# Reading a Nanobody Interface on an HNH Endonuclease Protein

## The surface to cover

The binder, a nanobody, covers a patch of the target that combines positive charge, a few greasy side chains and a good deal of exposed loop backbone. The target is an HNH endonuclease signature motif containing protein from Gammaproteobacteria, a family whose members typically cut nucleic acids.

Target sequence: MSKPRISLKKPRNRAFNQQQGRCYYCGTLMWAKSPKEVISKLKVTKKQAESLMCTGEHLTAHRDGGDDSYENIVAACLYCNQKRHKRKDDLSPVKYKALVKRRLEKGRWRNW

Starting binder, the first parent sequence: EVQLVESGGGLVQAGGSLRLSCVASGIGYTLYNMAWYRQPPGNERDWVATIIGRSTNYADSVKGRFTVSRDNAKNTLYLQMNSLEPEDTATYYCWDELRRIWGQGTLVTVSS

Predicted starting complex, target first:
């Protein structure tokens, strides 16, 4: 049975505002409407800003019974979201956040 | 309580060099996205350099003369300033973008 895909825009935008525009995992400022939001503030290039786009991220995946509720959706930048979903292990959001923090501390999180 | 403390400022002749340090104090404090700003006498703060991830970016007026770097083992941000000009005279501040805190500033005076 095919169900309509539910937009995460509303819970993502709420999380974005609650997080003061910062990624749940890396803490870096994100943009929601235009990359110009971060280019002037972070002094990054337009290409670098593309990876800072705000996305919705499930704390508990749908496979594990998570839903699309405001309580289960956090805002994460595109880079952290994509890197998490490319992993072969099953790190919890808390453990993944700790991994990202350690990598940031060593300057080894982003390819730029 | 977390603080950023700049040091290394002083009086230097044009053409000279200085290295500024910004030390993060406080247990568990880790440098992520950091920047240097400067405030010339009677003017607003101007952006100088940013280090974010593995990327560094510089204001055009300092490219090739200034280098920003980070030593996370010492929780210290550096600004190496070479070929100083009188126009570089300013109070220099470090900025922690993730925590949104400023250092107290260190005065650099470049004489002709």
């Amino acid at each position: 049975m095919s169900k309509p895909r539910i937009s995460l825009k509303k819970p993502r935008n709420r999380a974005f505002n609650q997080q003061q525009g910062r990624c749940y995992y890396c803490g870096t400022l994100m943009w929601a409407k235009s990359p110009k939001e971060v280019i002037s503030k972070l002094k990054v290039t337009k290409k670098q800003a593309e990876s800072l786009m705000c996305t919705g991220e499930h704390l508990t995946a749908h496979r594990d019974g998570g839903d699309d509720s405001y309580e289960n959706i956090v805002a994460a930048c595109l880079y952290c979201n994509q890197k998490r979903h490319k992993r072969k292990d099953d790190l919890s959001p808390v453990k993944y956040k700790a991994l990202v923090k350690r990598r940031l501390e060593k300057g080894r999180w982003r390819n730029w | 309580e977390v603080q950023l403390v700049e040091s290394g400022g002083g009086l230097v002749q044009a053409g000279g060099s200085l290295r500024l340090s910004c030390v993060a104090s406080g247990i568990g404090y880790t440098l992520y996205n950091m920047a240097w700003y400067r405030q010339p006498p009677g003017n607003e703060r101007d952006w100088v350099a940013t280090i974010i991830g593995r990327s560094t970016n510089y204001a055009d007026s300092v490219k090739g003369r200034f280098t920003v770097s980070r030593d996370n083992a010492k929780n210290t941000l550096y600004l190496q300033m070479n070929s100083l000009e009188p126009e570089d005279t300013a109070t220099y501040y470090c900025w922690d973008e993730l925590r949104r805190i400023w250092g107290q500033g260190t005065l650099v005076t470049v004489s002709s």

On the target, R22, G27 and T28 lie at one side of the patch, L42, K43, V44 and Q48 form another part, and L104, E105, N111 and W112 complete it. The binder meets them with its three loops: CDR1 reaches T28, L104 and E105; CDR2 reaches K43, V44, Q48, N111 and W112; CDR3 reaches R22, G27 and L42. Nothing here is measured in the lab: the structures are computed, and each effect is called from a structure prediction model's own score for the interface.

## CDR1 and the tip of CDR2

The first mutant carries Y32F, in CDR1. In the parent sequence, binder Y32 rests against target L104. In our computational screen, Y32F is predicted to leave binding unchanged, so the parent sequence stays. F32 still rests on L104, which suggests that the ring matters more than the hydroxyl in this context.

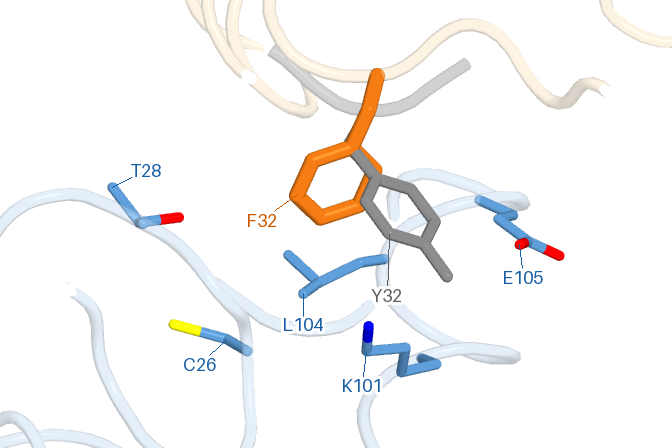
Close-up of Y32F, with the old side chain in gray, the new one in orange and target residues including L104 and E105 in blue. Here and below, any dashes link polar atoms that lie close in one sampled model; a bond that most other predictions lack is treated as absent in the text.

The next mutant is T30V, also in CDR1, where binder T30 sits against target E105. With T30V introduced, the predicted affinity of the binder for the target holds steady, and the parent sequence is kept. V30 keeps the contact with E105. The two side chains are similar in size, so the swap probably alters little.

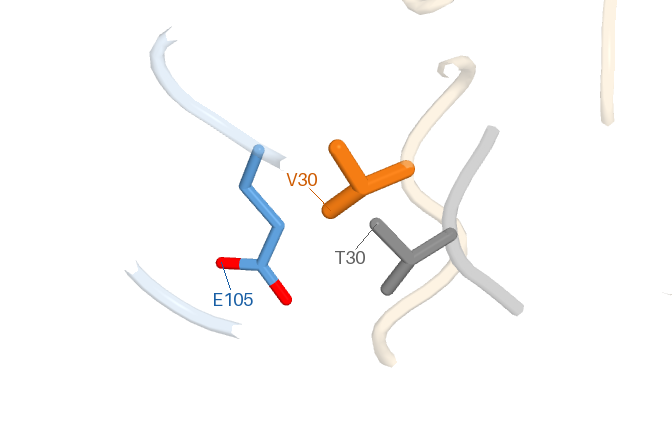
Close-up of T30V beside target residue E105.

G53Q changes the tip of CDR2. Binder G53 has no side chain to offer and only grazes target W112. G53Q seems to enhance affinity, by the model's estimate, and becomes part of the parent sequence. Q53 now lies against target G107, W109 and R110 and hydrogen-bonds to the backbone of W109 and R110. Neighboring R54 gives up its contacts with N111 and W112, so the likely gain is a polar side chain reaching exposed backbone.

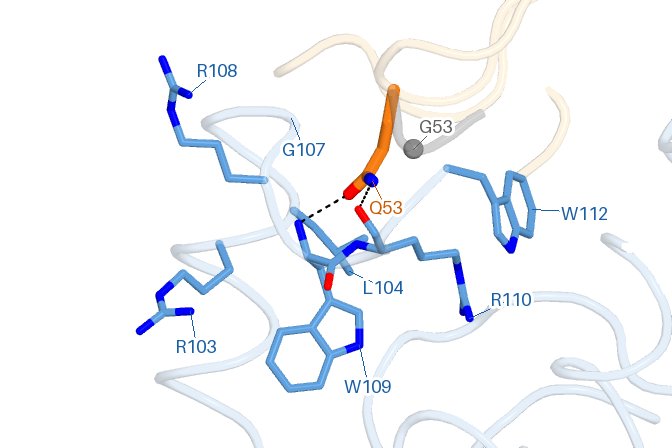
Close-up of G53Q, with target residues including G107, W109, R110 and W112.

T30D returns to CDR1, where T30 still touches target E105. Basically, T30D pushes predicted binding downward, and the parent sequence stands. D30 does hydrogen-bond to the backbone of E105 and stays packed against that residue. A plausible reason for the loss is that two negative side chains now sit close together.

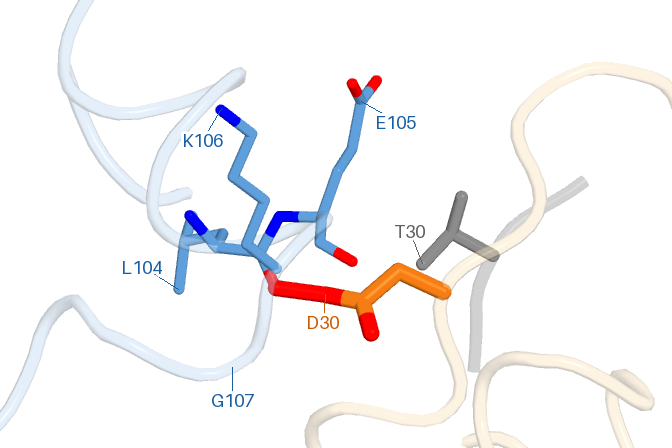
Close-up of T30D, with target residues including L104, E105 and K106.

Q53Y revisits the CDR2 tip, where binder Q53 holds the backbone of target W109 and R110. As a result of Q53Y, predicted affinity increases, and Y53 enters the parent sequence. It hydrogen-bonds to target T28 and packs on L104, R110 and W112, while binder I52 picks up L42 and V44. The larger aromatic surface probably suits this mixed, partly greasy spot.

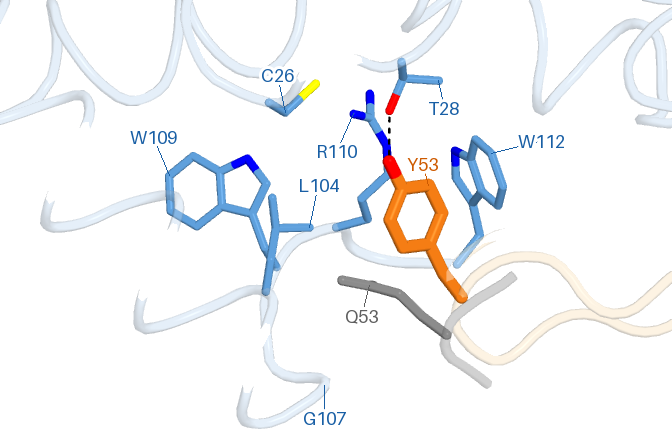
Close-up of Q53Y, with target residues including T28, L104, R110 and W112.

## The middle of CDR2 and its neighbors

S55L replaces a small polar residue in CDR2; S55 hydrogen-bonds to target Q48. With S55L in place, the target is engaged far worse than by the running best, according to the model, and the change is dropped. The model cannot place this mutant reliably, so its new contacts stay unknown. Leucine cannot make the hydrogen bond to Q48, which may be part of the cost.

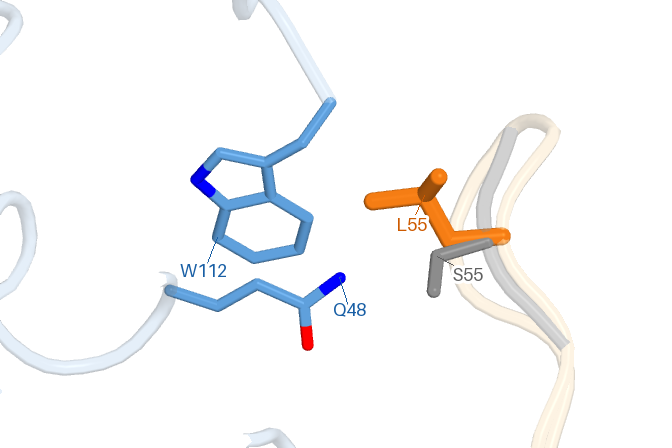
Close-up of S55L laid onto the earlier design's pose, with target residues Q48 and W112.

T30W puts a large aromatic residue at the CDR1 position that touches target E105. In our computational screen, T30W is predicted to weaken binding severely, and the parent sequence remains. W30 settles on no lasting partner. Y32 also leaves E105, Y53 loses its hydrogen bond to T28, and R54 loses one to the backbone of R110. The side chain is probably too bulky here.

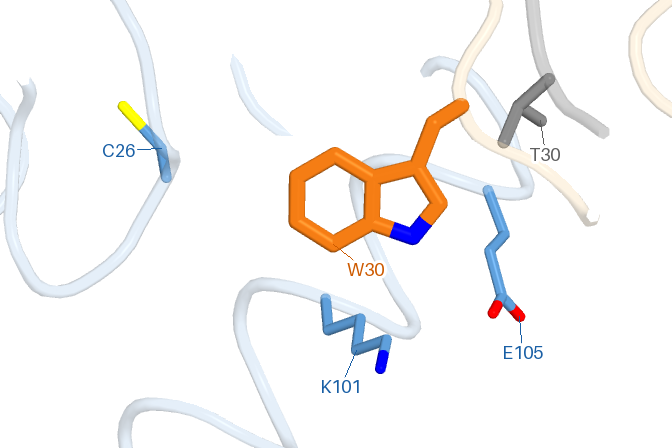
Close-up of T30W, with target residues C26, K101 and E105.

Another mutant combines T50R, Y53F and S55N, all in CDR2. Binder T50 touches target K43, Y53 bonds to T28 and packs on L104, R110 and W112, and S55 bonds to Q48. With the three changes introduced, the predicted affinity of the binder for the target falls sharply, and none is kept. No trustworthy pose emerges, and the blame cannot be divided. One suspicion is that R50 brings positive charge toward K43.

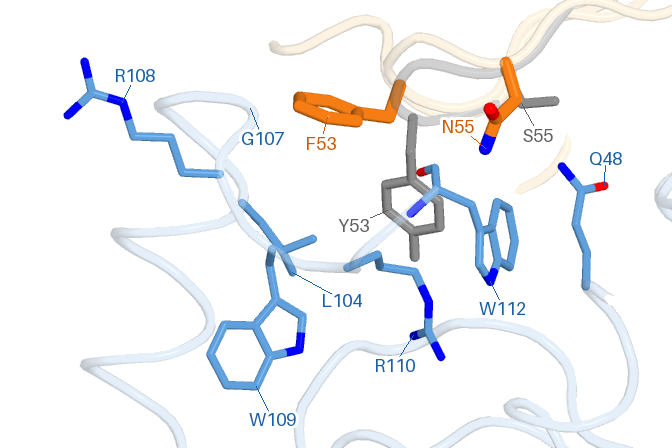
Close-up of Y53F and S55N laid onto the earlier design's pose, with target residues including Q48, L104, R110 and W112.

## CDR3 against R22 and G27

E97Q removes a negative charge from CDR3. Binder E97 forms a salt bridge with target R22, also bonds to R22 through its own backbone, and packs on L42. E97Q seems to diminish affinity greatly in the model, so E97 stays. The mutant's contacts cannot be read with confidence, but glutamine is neutral and cannot form the salt bridge, which is a likely cause.

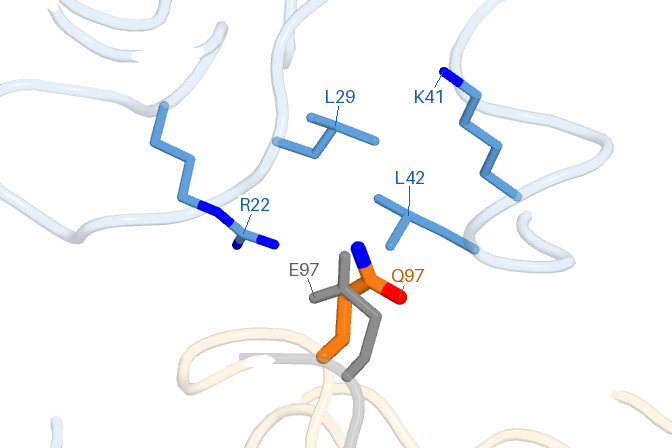
Close-up of E97Q, with target residues R22, L29, K41 and L42.

N57S, E97T and L98I come together in the next mutant. Binder N57 hydrogen-bonds to the backbone of target K43, E97 holds R22 and L42, and L98 packs on G27. Basically, the trio pushes predicted binding far downward, and the parent sequence is unchanged. The pose is again too uncertain to interpret. Losing the charge at 97 may contribute, but the trio does not show how much each change costs.

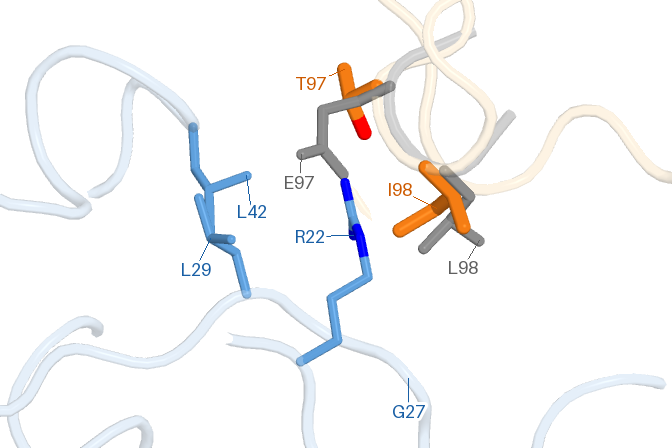
Close-up of L98I and E97T laid onto the earlier design's pose, with target residues R22, G27, L29 and L42.

L98Y works at the same CDR3 position alone, where L98 packs on target G27. As a result of L98Y, predicted affinity increases, and Y98 joins the parent sequence. It covers both R22 and G27, while binder Y53 adds a contact with T28. The broad aromatic ring probably offers more surface to R22 than leucine does.

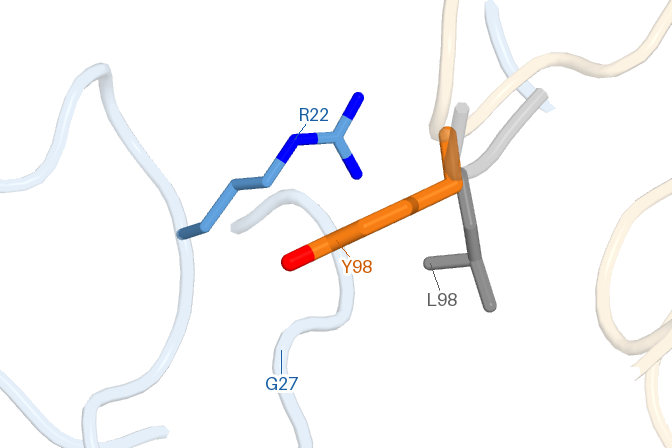
Close-up of L98Y, with target residues R22 and G27.

## CDR2 packing on W112

R54N, S55L and E97W form a mutant that spans CDR2 and CDR3. Binder R54 hydrogen-bonds to the backbone of target G107 and R110, S55 bonds to Q48 and packs on W112, and E97 pairs with R22. With these changes in place, the target is engaged far worse than by the running best, the model predicts, and all three are discarded. No dependable pose is available. The lost charge at 97 is one possible factor among three.

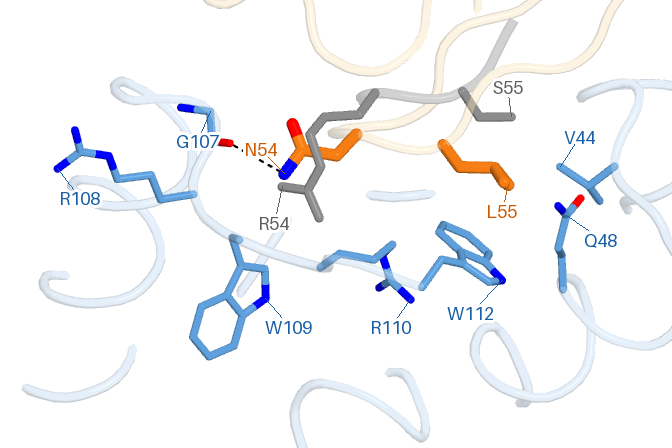
Close-up of R54N and S55L, with target residues including Q48, G107, R110 and W112.

I52L swaps one greasy residue for another of equal size but different shape. In CDR2, binder I52 packs on target L42, V44 and W112. In our computational screen, I52L is predicted to weaken binding severely, and I52 stays. L52 keeps V44 and W112 but loses L42, and Y53 loses its bond to T28 and its contact with W112. R54 gains contacts with R110, N111 and W112, so the contacts only partly explain so large a drop.

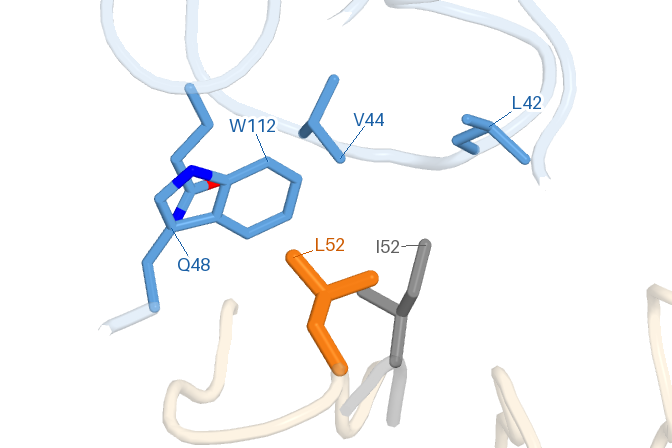
Close-up of I52L, with target residues L42, V44, Q48 and W112.

S55L appears again, now alone on a parent sequence that carries Y98. Binder S55 still bonds to target Q48 and packs on W112. With S55L introduced, the predicted affinity of the binder for the target falls steeply, and S55 is retained. L55 packs on Q48 and W112 but makes no hydrogen bond. T50 leaves K43, I52 leaves V44, and Y53 loses its bond to T28. The lost polar contact is a reasonable part of the explanation.

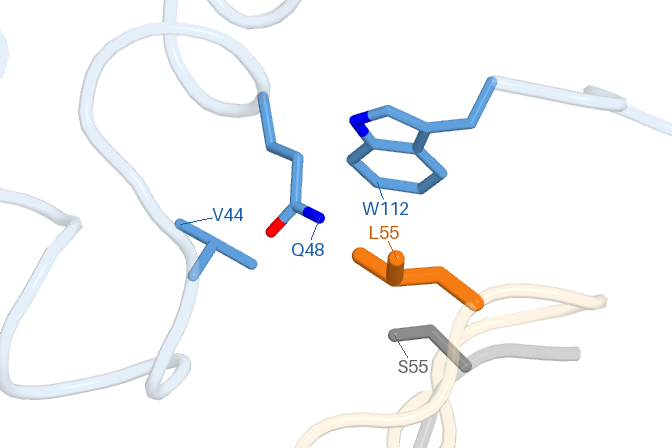
Close-up of S55L, with target residues V44, Q48 and W112.

I52L, Y53Q and S55L now arrive together. In the parent sequence, binder I52 packs on target L42, V44 and W112, Y53 bonds to T28 and touches L104, R110 and W112, and S55 bonds to Q48. Together, the three changes seem to enhance affinity in the model, and all are carried forward. L52 packs on W112, L55 on Q48 and W112, and Q53 bonds to the backbone of R108 and W109. Y32 gains bonds to the backbone of C26 and T28. The leucines perhaps suit this site only when a smaller, polar residue sits between them, but the trio cannot prove it.

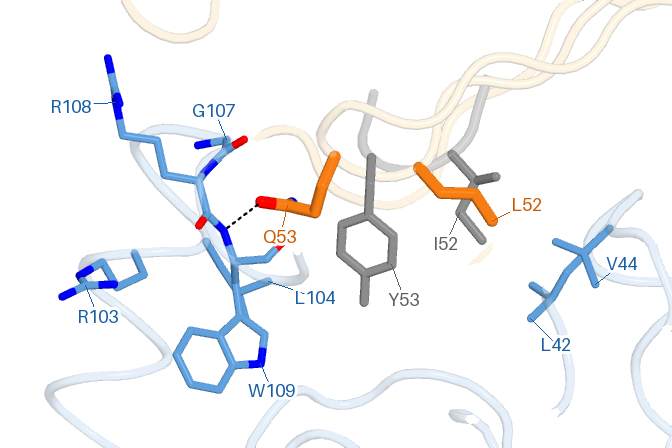
Close-up of Y53Q and I52L, with target residues including L42, V44, L104, G107 and W109.

L55W enlarges the new side chain in CDR2, where binder L55 packs on target Q48 and W112. Basically, L55W pushes predicted binding downward, and L55 stays. W55 adds a contact with T45, T50 regains K43, and Q53 bonds to the backbone of R110. Against that, N57 loses its bond to Q48, and framework residue N72 loses one to the backbone of E105. The extra bulk probably disturbs these polar contacts.

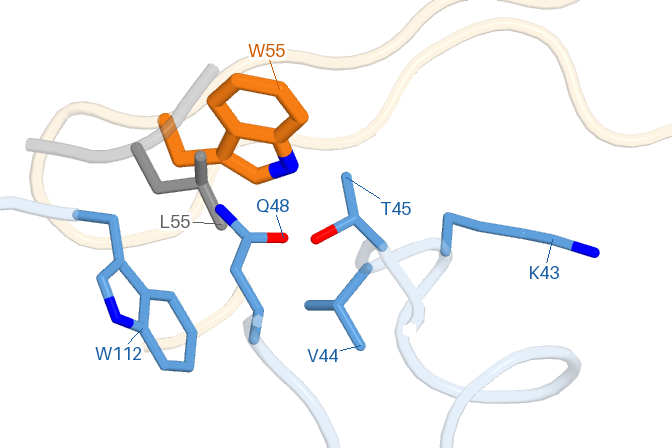
Close-up of L55W, with target residues including K43, T45, Q48 and W112.

## The polar anchors, E97 and N57

E97Y places an aromatic residue where binder E97 pairs with target R22 and packs on L29 and L42. As a result of E97Y, predicted affinity decreases greatly, and E97 is kept. Y97 turns to K41 and L42, bonding to the backbone of L42, and its contacts with R22 are gone. New greasy contact apparently does not repay the lost charge pairing.

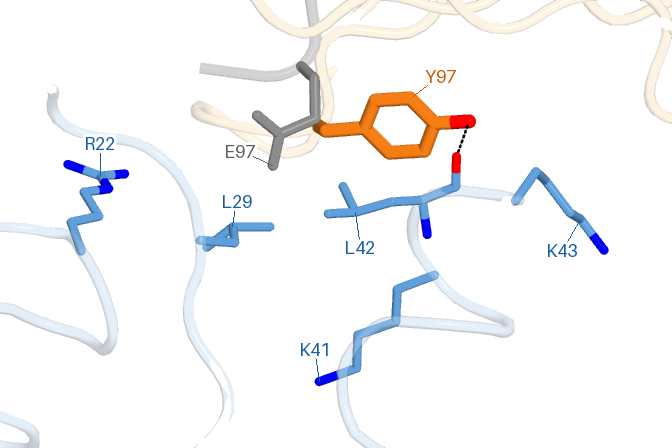
Close-up of E97Y, with target residues including R22, L29, K41 and L42.

N57Y alters the end of CDR2, where binder N57 hydrogen-bonds to the backbone of target K43 and to Q48. With N57Y in place, the target is engaged far worse than by the running best, by the model's reckoning, and the parent sequence stands. The pose is not reliable enough to show what Y57 touches. Tyrosine is much larger than asparagine, so crowding is a fair guess.

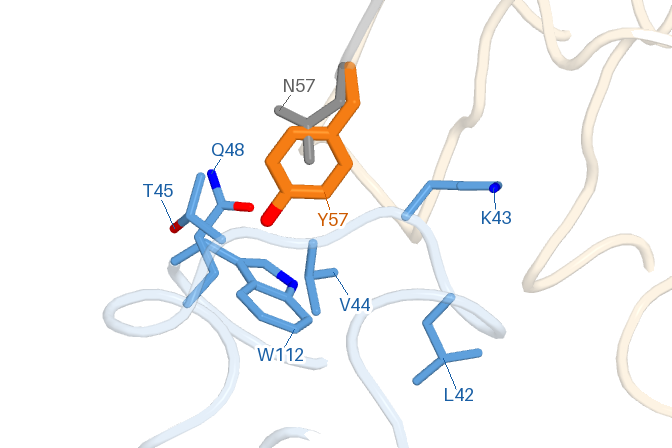
Close-up of N57Y laid onto the earlier design's pose, with target residues including K43, T45, Q48 and W112.

The overall best is therefore the parent sequence that carries I52L, G53Q, S55L and L98Y relative to the start. It is predicted to bind far better than the starting design, with a confidently modelled interface.

Final binder: EVQLVESGGGLVQAGGSLRLSCVASGIGYTLYNMAWYRQPPGNERDWVATILQRLTNYADSVKGRFTVSRDNAKNTLYLQMNSLEPEDTATYYCWDEYRRIWGQGTLVTVSS

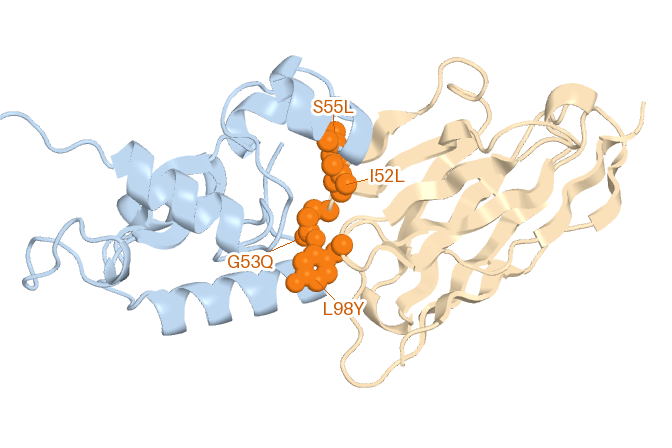
The whole final complex, with the target in pale blue, the binder in pale orange and the side chains that differ from the start as orange spheres.

## What this target wants from a binder

The predictions favor a negative charge at binder position 97, facing target R22. Glutamine and tyrosine each cost a great deal there, and threonine and tryptophan appear only in failed combinations. Beside it, position 98 favors tyrosine over leucine, covering R22 and G27.

In CDR2, positions 52, 53 and 55 are best judged as a set. Position 53 gains from a side chain that reaches the target: glutamine beats glycine, and tyrosine beats glutamine while I52 and S55 are present. Yet glutamine belongs to the better trio with L52 and L55. Either leucine alone is predicted to hurt, so neither is a safe change by itself. Tryptophan at 55 appears too large. Position 57 favors asparagine, which holds K43 and Q48; tyrosine fails there, and serine is tested only in a group.

In CDR1, position 30 favors a small, uncharged side chain beside E105: threonine and valine do equally well, aspartate is worse and tryptophan much worse. Position 32 wants an aromatic ring on L104. Phenylalanine matches tyrosine in the starting design, but it is untested in the final one, where Y32 also bonds to target backbone. Binder R100 still lies near the like-charged R22, and no mutant tests whether replacing it helps.